Designing a minibinder against a Rothia SCP orthologue domain protein

The target is a bacterial SCP orthologue domain-containing protein from Rothia, possibly just one domain of it.

Target sequence: MSVRRRVSEADGAAAFAQVRQVFDTVLSGEKPLISAENRDDIEQSFARLPRSARATAVRYALEELATLAPGNSVEVRVPPYGVTQCIAGPRHTRGTPPSVVETNGFIWCALAAGALTWDDASASGLLTASGERSNLSRYFPLF

Starting minibinder: MTKEEKREELRKRVREIAKDYAKEGKNFTDEQLDKIGMEFFDRYVKNYEDPEDAFDVFDEVMEEILN

The predicted pose of the binder on its target:
């Protein structure tokens, strides 16, 4: 079984470094994590990145999760940039996996970088996770 | 339908969505590309049996259009 590789390590690392710089400009201050107070400013900075950098960084992080936790029981959706399946368990082939995680590219990258915790994102409604095995908190941060 | 027939159907759908935005020109802003991607995701990627391949098709078609 081969791992799906759409993003080269070089391209992924370069794109995610641009994303990390967005978080570094805020996280170097007195408040090291994204909060309701600073989230809009950081998100605007993320949105100013070129689309190619945002998309590549999202996909790179999705591929990292799929490598760490291979399987087909949970679908992770980060529209409009990407989607992956992960977590061992019953294979689902009927068009929708039984478990789904969905969030946007900004929140996804923040989780991957460790700038936002899974618990805070979930409690604040910044991601949705439904179905068995959909709590992925133990895999974050990915980098 | 075979895998290739399913992929060709998806290609048709990507082109249809992109055509709505091409009415104003052939160059797409990053915002327009995001909107095309969101519509494609909402309509065709959710519940698709191989959603990663659906995104592969999307990228291939958009690269052809932007070329």
């Amino acid at each position: 079984m081969s791992v799906r590789r759409r993003v080269s390590e070089a391209d992924g690392a370069a794109a995610f470094a641009q994303v990390r710089q967005v978080f570094d400009t805020v996280l170097s201050g007195e408040k090291p994590l994204i909060s309701a107070e600073n989230r809009d400013d950081i998100e605007q900075s993320f949105a100013r990145l070129p689309r190619s950098a945002r998309a590549t960084a999202v996909r790179y992080a999705l591929e990292e999760l799929a490598t760490l936790a291979p399987g087909n029981s949970v679908e992770v959706r980060v529209p409009p940039y990407g989607v992956t399946q992960c977590i061992a368990g019953p294979r689902h082939t009927r068009g929708t996996p039984p478990s789904v995680v969905e969030t946007n590219g900004f929140i996804w990258c923040a989780l991957a970088a460790g700038a936002l915790t899974w618990d805070d994102a979930s409690a604040s409604g910044l991601l949705t996770a439904s179905g068995e095995r959909s709590n992925l908190s133990r895999y974050f941060p990915l980098f | 339908m075979t895998k290739e027939e399913k992929r060709e159907e998806l290609r048709k759908r990507v082109r249809e969505i992109a055509k709505d935005y091409a009415k104003e020109g052939k160059n797409f802003t990053d915002e327009q590309l995001d909107k095309i991607g969101m519509e494609f995701f909402d309509r065709y990627v959710k519940n698709y049996e191989d959603p990663e391949d659906a995104f592969d098709v999307f990228d291939e078609v958009m690269e052809e259009i932007l070329n």

Nothing here is measured in a lab: every structure and every outcome comes from a computer prediction.

1. M62I changes a methionine in the binder's third helix that makes no consistent contact with the target. Predicted binding is essentially unchanged. Ile62 makes no lasting contact either, so the swap of one hydrophobic side chain for another probably matters little here. The starting design stays in place.

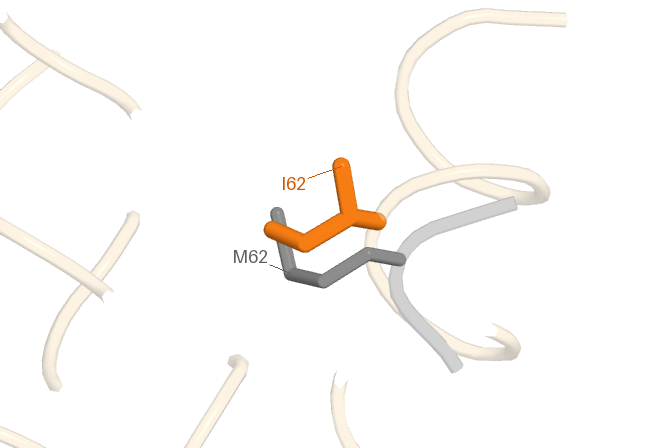
M62I, with the old side chain in gray and the new one in orange; target residues, blue in these close-ups, are too distant to appear here. Each close-up shows one of several predicted models, with close polar atoms joined by dashes; the text counts only contacts that most of the models share.

2. D34E and E52D lengthen one acidic side chain and shorten another. Asp34, in the binder's second helix, forms salt bridges with the target's Arg51 and Arg54 and rests against Pro80. Glu52, in the third helix, hydrogen-bonds to the target's Thr84. The variant ranks far lower and is dropped. Glu34 loses both salt bridges and only grazes Pro80, while Asp52 loses its hydrogen bond. The charges are the same as before, so their placement seems to matter, though either mutation could be responsible.

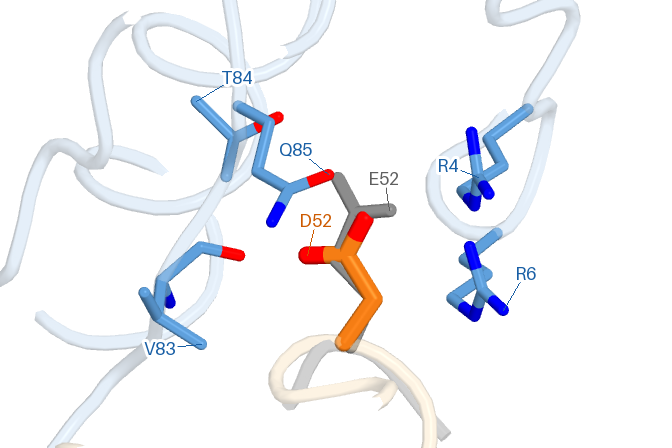
E52D near the target's Arg4, Arg6, Val83 and Thr84.

3. E52D now comes alone, again replacing the glutamate that touches the target's Thr84. Predicted binding is reduced, though less than with the pair, and the starting design remains the best so far. Asp52 merely brushes the target's Arg4, Arg6, Val83 and Thr84, perhaps because its carboxylate sits awkwardly on the shorter side chain. The milder loss suggests that D34E adds a cost of its own in the previous variant.

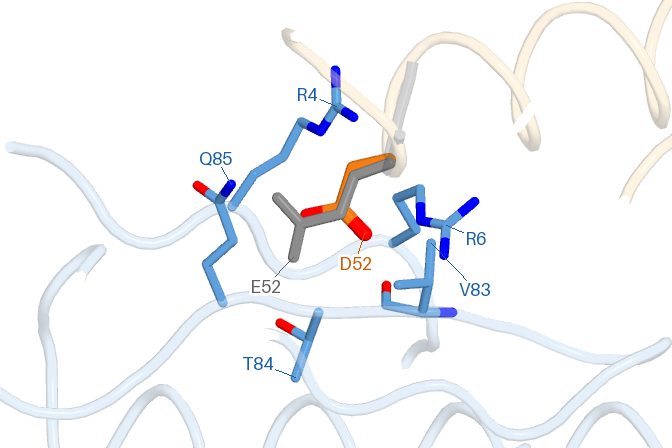
E52D beside the target's Arg4, Arg6, Val83, Thr84 and Gln85.

4. P51L and D56N both fall in the third helix. The binder's Pro51 lies against the target's Val83, and Asp56 forms a salt bridge with the target's Arg6. This variant ranks higher and becomes the best design so far. Leu51 reaches the target's Arg77 as well as Val83, and Asn56 trades the salt bridge for a hydrogen bond to Arg6. The binder's Phe41 and Phe55 pick up the target's Glu102 and Pro79, respectively, while Glu52 lets go of Thr84. Leucine may cover the target's strands better than proline, but the two mutations' contributions cannot be separated.

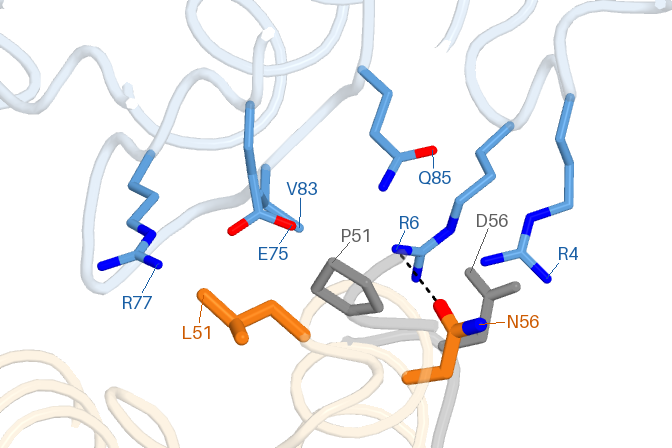
P51L and D56N with the target's Arg4, Arg6, Glu75, Arg77 and Val83.

5. M38I alters a second-helix methionine that sits against Pro79 and Pro80 in a target loop. Predicted binding drops sharply, so Met38 stays. Ile38 touches the same two prolines, which leaves the loss unexplained by contacts alone. One possibility is shape: methionine is slender and flexible enough to mold itself to the proline rings, whereas isoleucine branches right next to the backbone.

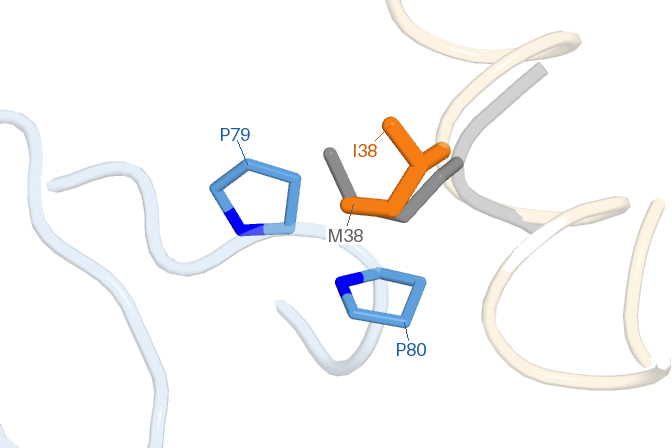
M38I against the target's Pro79 and Pro80.

6. M38I returns together with L51E. The binder's Met38 covers the target's two prolines, and its Leu51 contacts the target's Arg77 and Val83. The pair ranks far lower and is discarded. The prediction finds no reliable placement for the binder, so there are no new contacts to read. A glutamate might pair with Arg77 in principle, but it does not rescue this variant. Since M38I is already very costly alone, the effect of L51E remains unknown.

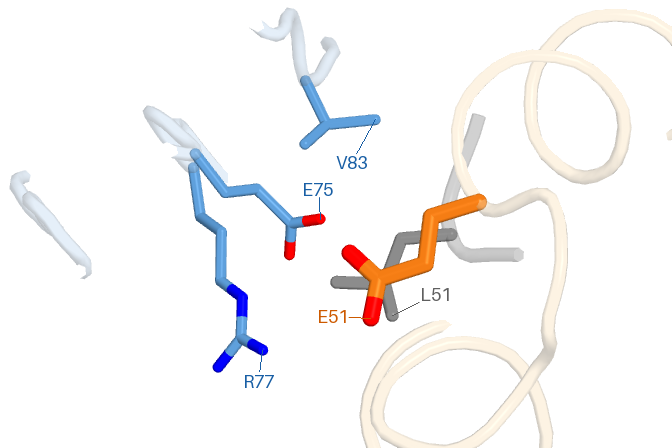
L51E near the target's Glu75, Arg77 and Val83.

7. F41Y adds a hydroxyl to a second-helix ring that touches the target's Arg77, Pro79 and Glu102. Predicted binding is improved, making this the best design so far, with Tyr41 joining Leu51 and Asn56. The tyrosine keeps its contacts with Pro79 and Glu102 and adds a hydrogen bond to the glutamate. That bond is the likely source of the gain, and it apparently outweighs losing both the ring's contact with Arg77 and the hydrogen bond from the binder's Asn56 to Arg6.

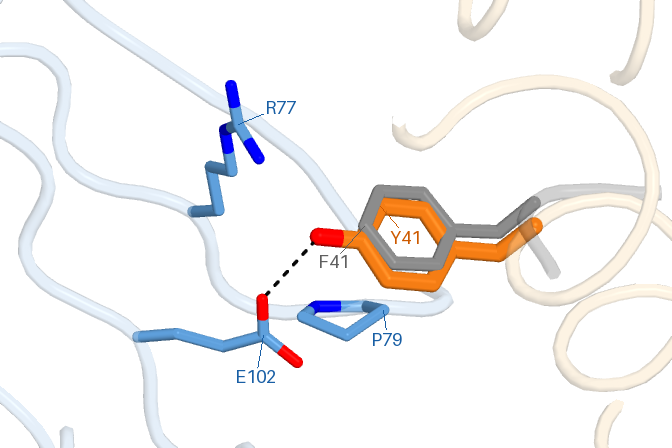
F41Y with the target's Arg77, Pro79 and Glu102.

8. Y41Q and E52Q put glutamine at two interface positions. Tyr41 bridges the target's Pro79 and Glu102, while Glu52, in the best design so far, touches the target's Val83 and forms a salt bridge with Arg4. The result is a large fall in rank, with no dependable model of the complex, and neither mutation is kept. Glutamine can hydrogen-bond but has no flat ring to lay against a proline. That is a plausible cause, although the accompanying loss of charge at position 52 clouds the comparison.

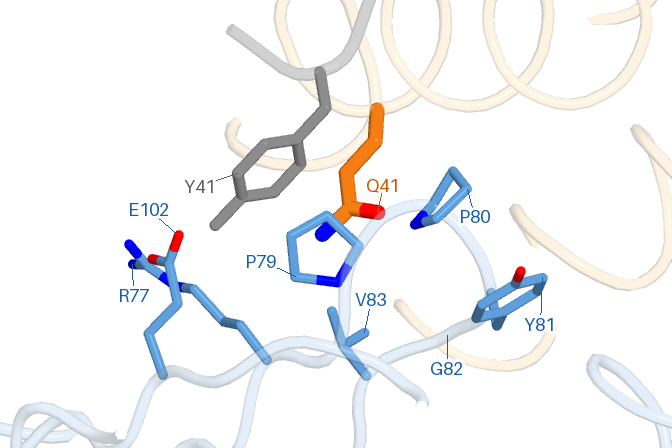
Y41Q near the target's Arg77, Pro79, Pro80 and Glu102.

9. Y41F and L51M remove the hydroxyl that bonds to the target's Glu102 and replace the leucine lying on its Arg77 and Val83. Predicted binding is reduced, so Tyr41 and Leu51 remain. Phe41 touches Arg77 and Pro79 but no longer Glu102. Met51 keeps leucine's partners and adds the target's Glu75, and the binder's Asp34 packs less closely with the target's Arg51. Undoing the gain of variant 7 could account for the decline, so methionine is not necessarily at fault.

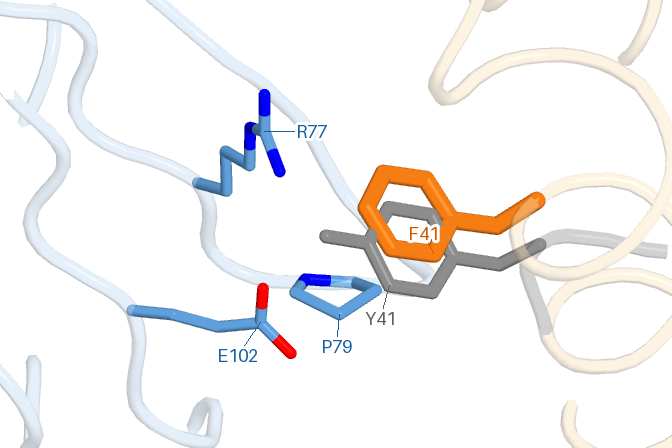
Y41F beside the target's Arg77, Pro79 and Glu102.

10. D34F swaps an acid for an aromatic ring. In the best design so far, Asp34 forms salt bridges with the target's Arg51 and Arg54 and a hydrogen bond with its Tyr81. The variant ranks much lower and is set aside. Phe34 contacts only Pro80, the binder shifts on the target, and its Glu52 stops packing against Arg4 and Val83. Phenylalanine can neither balance the arginines' charge nor accept the hydrogen bond, which suggests that the small carboxylate helps hold the whole binder in position.

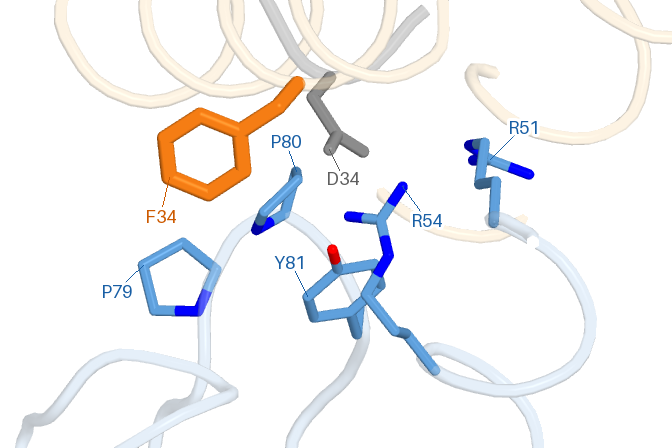
D34F among the target's Arg51, Arg54, Pro80 and Tyr81.

11. L33Q and F55Y make two hydrophobic positions more polar. Leu33, in the second helix, leans on the target's Arg51. Phe55, in the third, spans the target's Pro79, Pro80, Tyr81, Gly82 and Val83. Predicted binding suffers a large loss, and both mutations are left behind. Gln33 still touches Arg51, but Tyr55 loses Pro79, and the binder's Glu52 no longer packs against Arg4 or Val83. The changed contacts point toward position 55, though this pair cannot settle the matter.

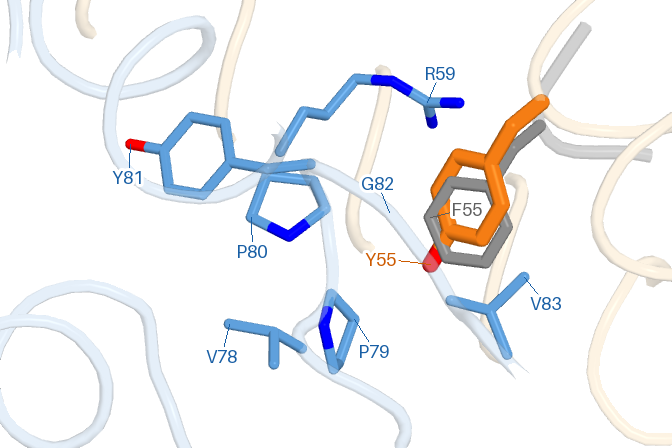
F55Y over the target's stretch from Val78 to Val83, with its Arg59 nearby.

12. E52F replaces the glutamate that touches the target's Val83 and pairs with its Arg4. The variant ranks about level with the best design so far, which keeps Glu52. Phe52 lies against both target residues without the salt bridge. Either the ring's packing makes up for the lost charge, or the salt bridge contributes little to begin with.

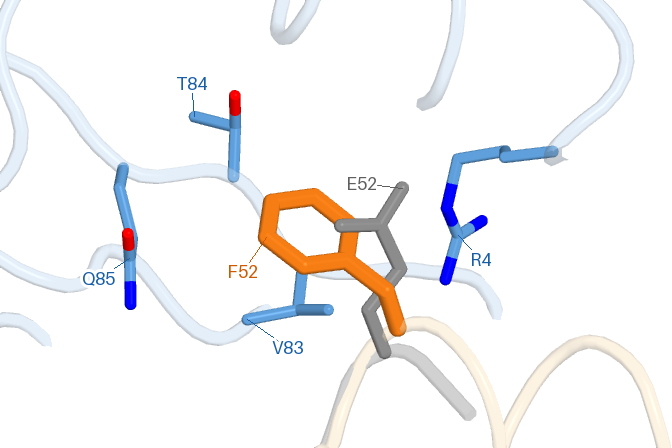
E52F next to the target's Arg4, Val83, Thr84 and Gln85.

13. E52A trims the same glutamate to a methyl group, removing most of the side chain that meets the target's Arg4 and Val83. Again predicted binding holds steady, and Glu52 is retained. Ala52 has only a glancing contact with Val83, so neither charge nor bulk appears necessary here. The earlier cost of E52D may be peculiar to aspartate, or to the starting design in which it is tested.

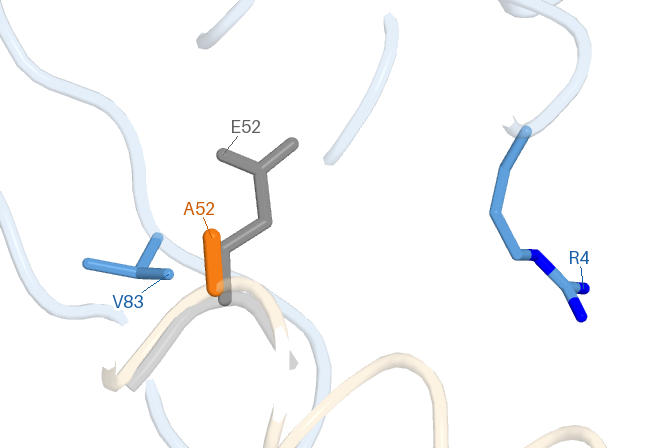
E52A with the target's Arg4 and Val83.

14. K3R and E8A change the binder's first helix, where neither Lys3 nor Glu8 has a lasting contact with the target. The ranking stays much the same, and the mutations are not adopted. Arg3 just brushes the target's Ser2, and Ala8 remains out of contact. Both positions seem too peripheral to have much influence.

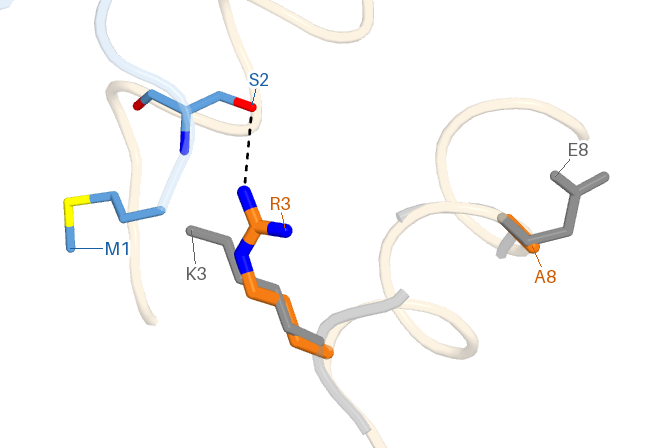
K3R and E8A, shown with the target's Met1 and Ser2.

15. R15Y is combined with E52A. The binder's Arg15, in the first helix, has no regular target partner, while Glu52 meets the target's Arg4 and Val83. Predicted binding is unchanged, as is the best design so far. Tyr15 stays clear of the target, but Ala52 now contacts its Met1, Ser2 and Arg4. The binder's Asp50 hydrogen-bonds to the backbone of Ser2, Asp53 touches that serine, and Phe55 reaches Arg4. These extra contacts bring no gain, perhaps because the target's N-terminal end is flexible and offers little firm support.

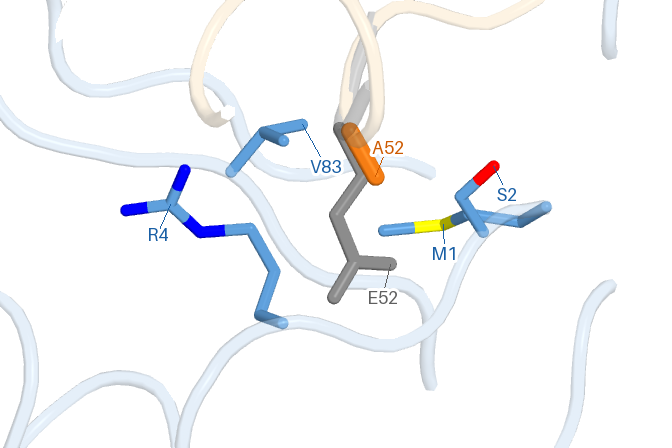
E52A near the target's Met1, Ser2, Arg4 and Val83.

16. F55Y is tested by itself, adding a hydroxyl to the ring that covers the target from Pro79 to Val83. It ranks far lower, so Phe55 stays. Tyr55 again loses Pro79, and the binder's Glu52 slips off Val83. This mutation is therefore enough for a loss like that in variant 11, leaving the effect of L33Q unknown. The hydroxyl may crowd a snug site or be buried without a partner, unlike that of Tyr41, which finds the target's Glu102.

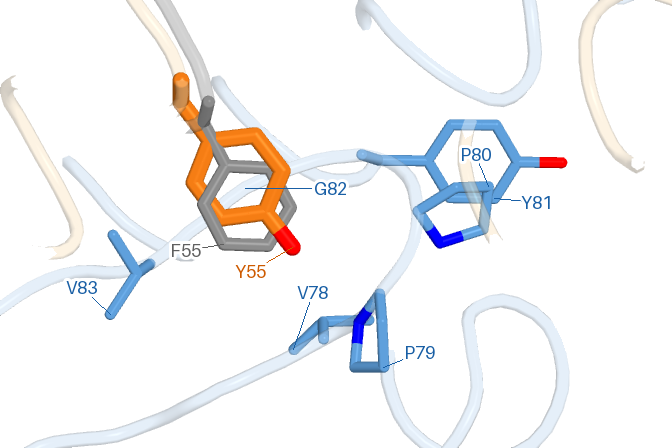
F55Y against the target's Val78, Pro79, Pro80, Tyr81, Gly82 and Val83.

17. D34W and M38F place aromatic rings on neighboring turns of the second helix. Asp34 engages the target's Arg51, Arg54 and Tyr81, and Met38 rests on its Pro79 and Pro80. Predicted binding is greatly reduced, no trustworthy arrangement of the complex emerges, and the variant is dropped. Losing the carboxylate is a likely contributor, as with D34F, and the two large rings may also crowd the proline loop. Their separate effects cannot be told apart.

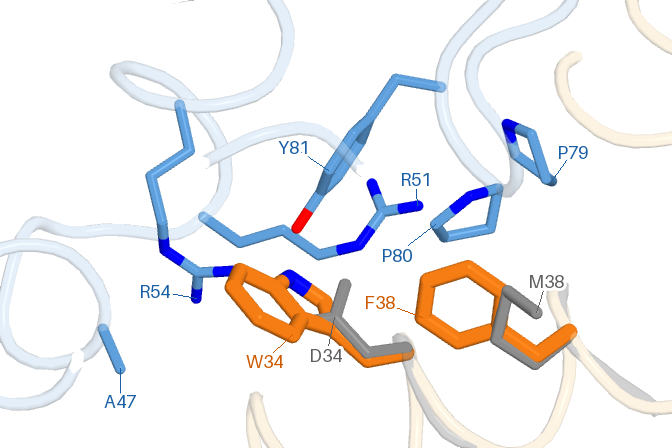
D34W and M38F laid onto the earlier design's pose, near the target's Arg51, Arg54, Pro79, Pro80 and Tyr81.

18. E49D and F58L shorten two side chains. Glu49, in a binder loop, makes no sustained target contact, and Phe58, in the third helix, only skims the target's Arg51. The ranking hardly moves, and neither mutation is carried forward. Asp49 stays out of contact, while Leu58 lightly touches the target's Pro80. The binder's Glu52 loses its salt bridge to Arg4, another sign that this pairing is dispensable.

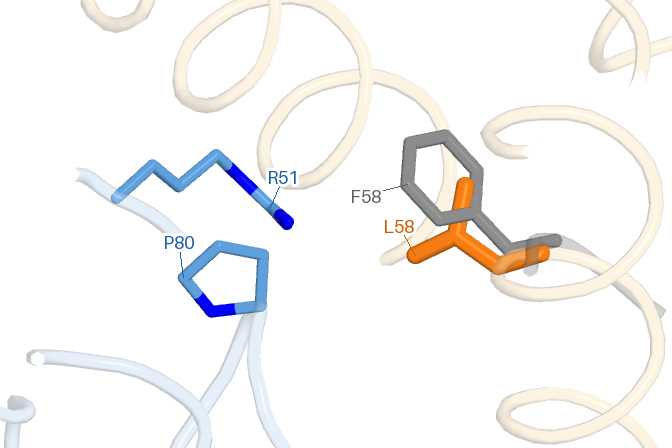
F58L near the target's Arg51 and Pro80.

The best design overall is variant 7, which carries F41Y, P51L and D56N. It ranks far above the starting design, and its interface is predicted with confidence.

Final sequence: MTKEEKREELRKRVREIAKDYAKEGKNFTDEQLDKIGMEFYDRYVKNYEDLEDAFNVFDEVMEEILN

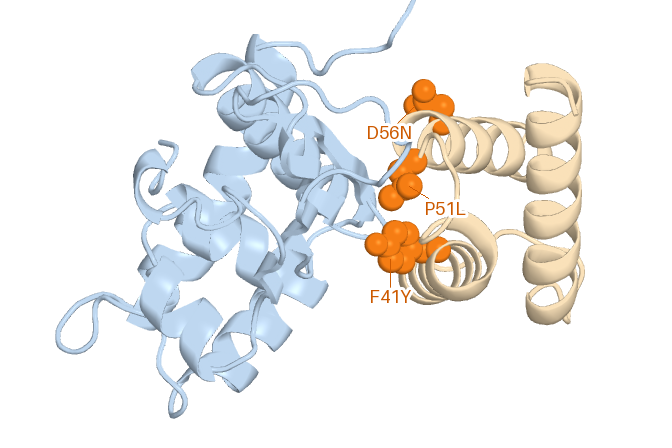
The final complex, with the target in pale blue, the binder in pale orange and the side chains changed by F41Y, P51L and D56N as orange spheres.

For this target, the predictions favor a binder that fits closely around the stretch from Pro79 to Val83 and places polar groups precisely on either side. On the binder, that means a flexible methionine at 38 and a plain phenylalanine at 55 over the prolines, a short aspartate at 34 for the target's Arg51, Arg54 and Tyr81, and a tyrosine at 41 to reach its Glu102. Leucine at 51, covering the target's Arg77 and Val83, is favored together with asparagine at 56. The binder's Asp30 and Leu33 also contact the target's Arg51, and its Asp59 pairs with the target's Arg59, but their individual importance is untested.

The predictions argue against isoleucine at binder position 38, tyrosine at 55, and an aromatic ring or probably even glutamate at 34. Position 52 accepts glutamate, alanine or phenylalanine, although aspartate ranks lower in the starting design. The changes tried at 3, 8, 15, 49, 58 and 62 make little difference, and extra contacts with the target's N-terminal end bring no predicted benefit.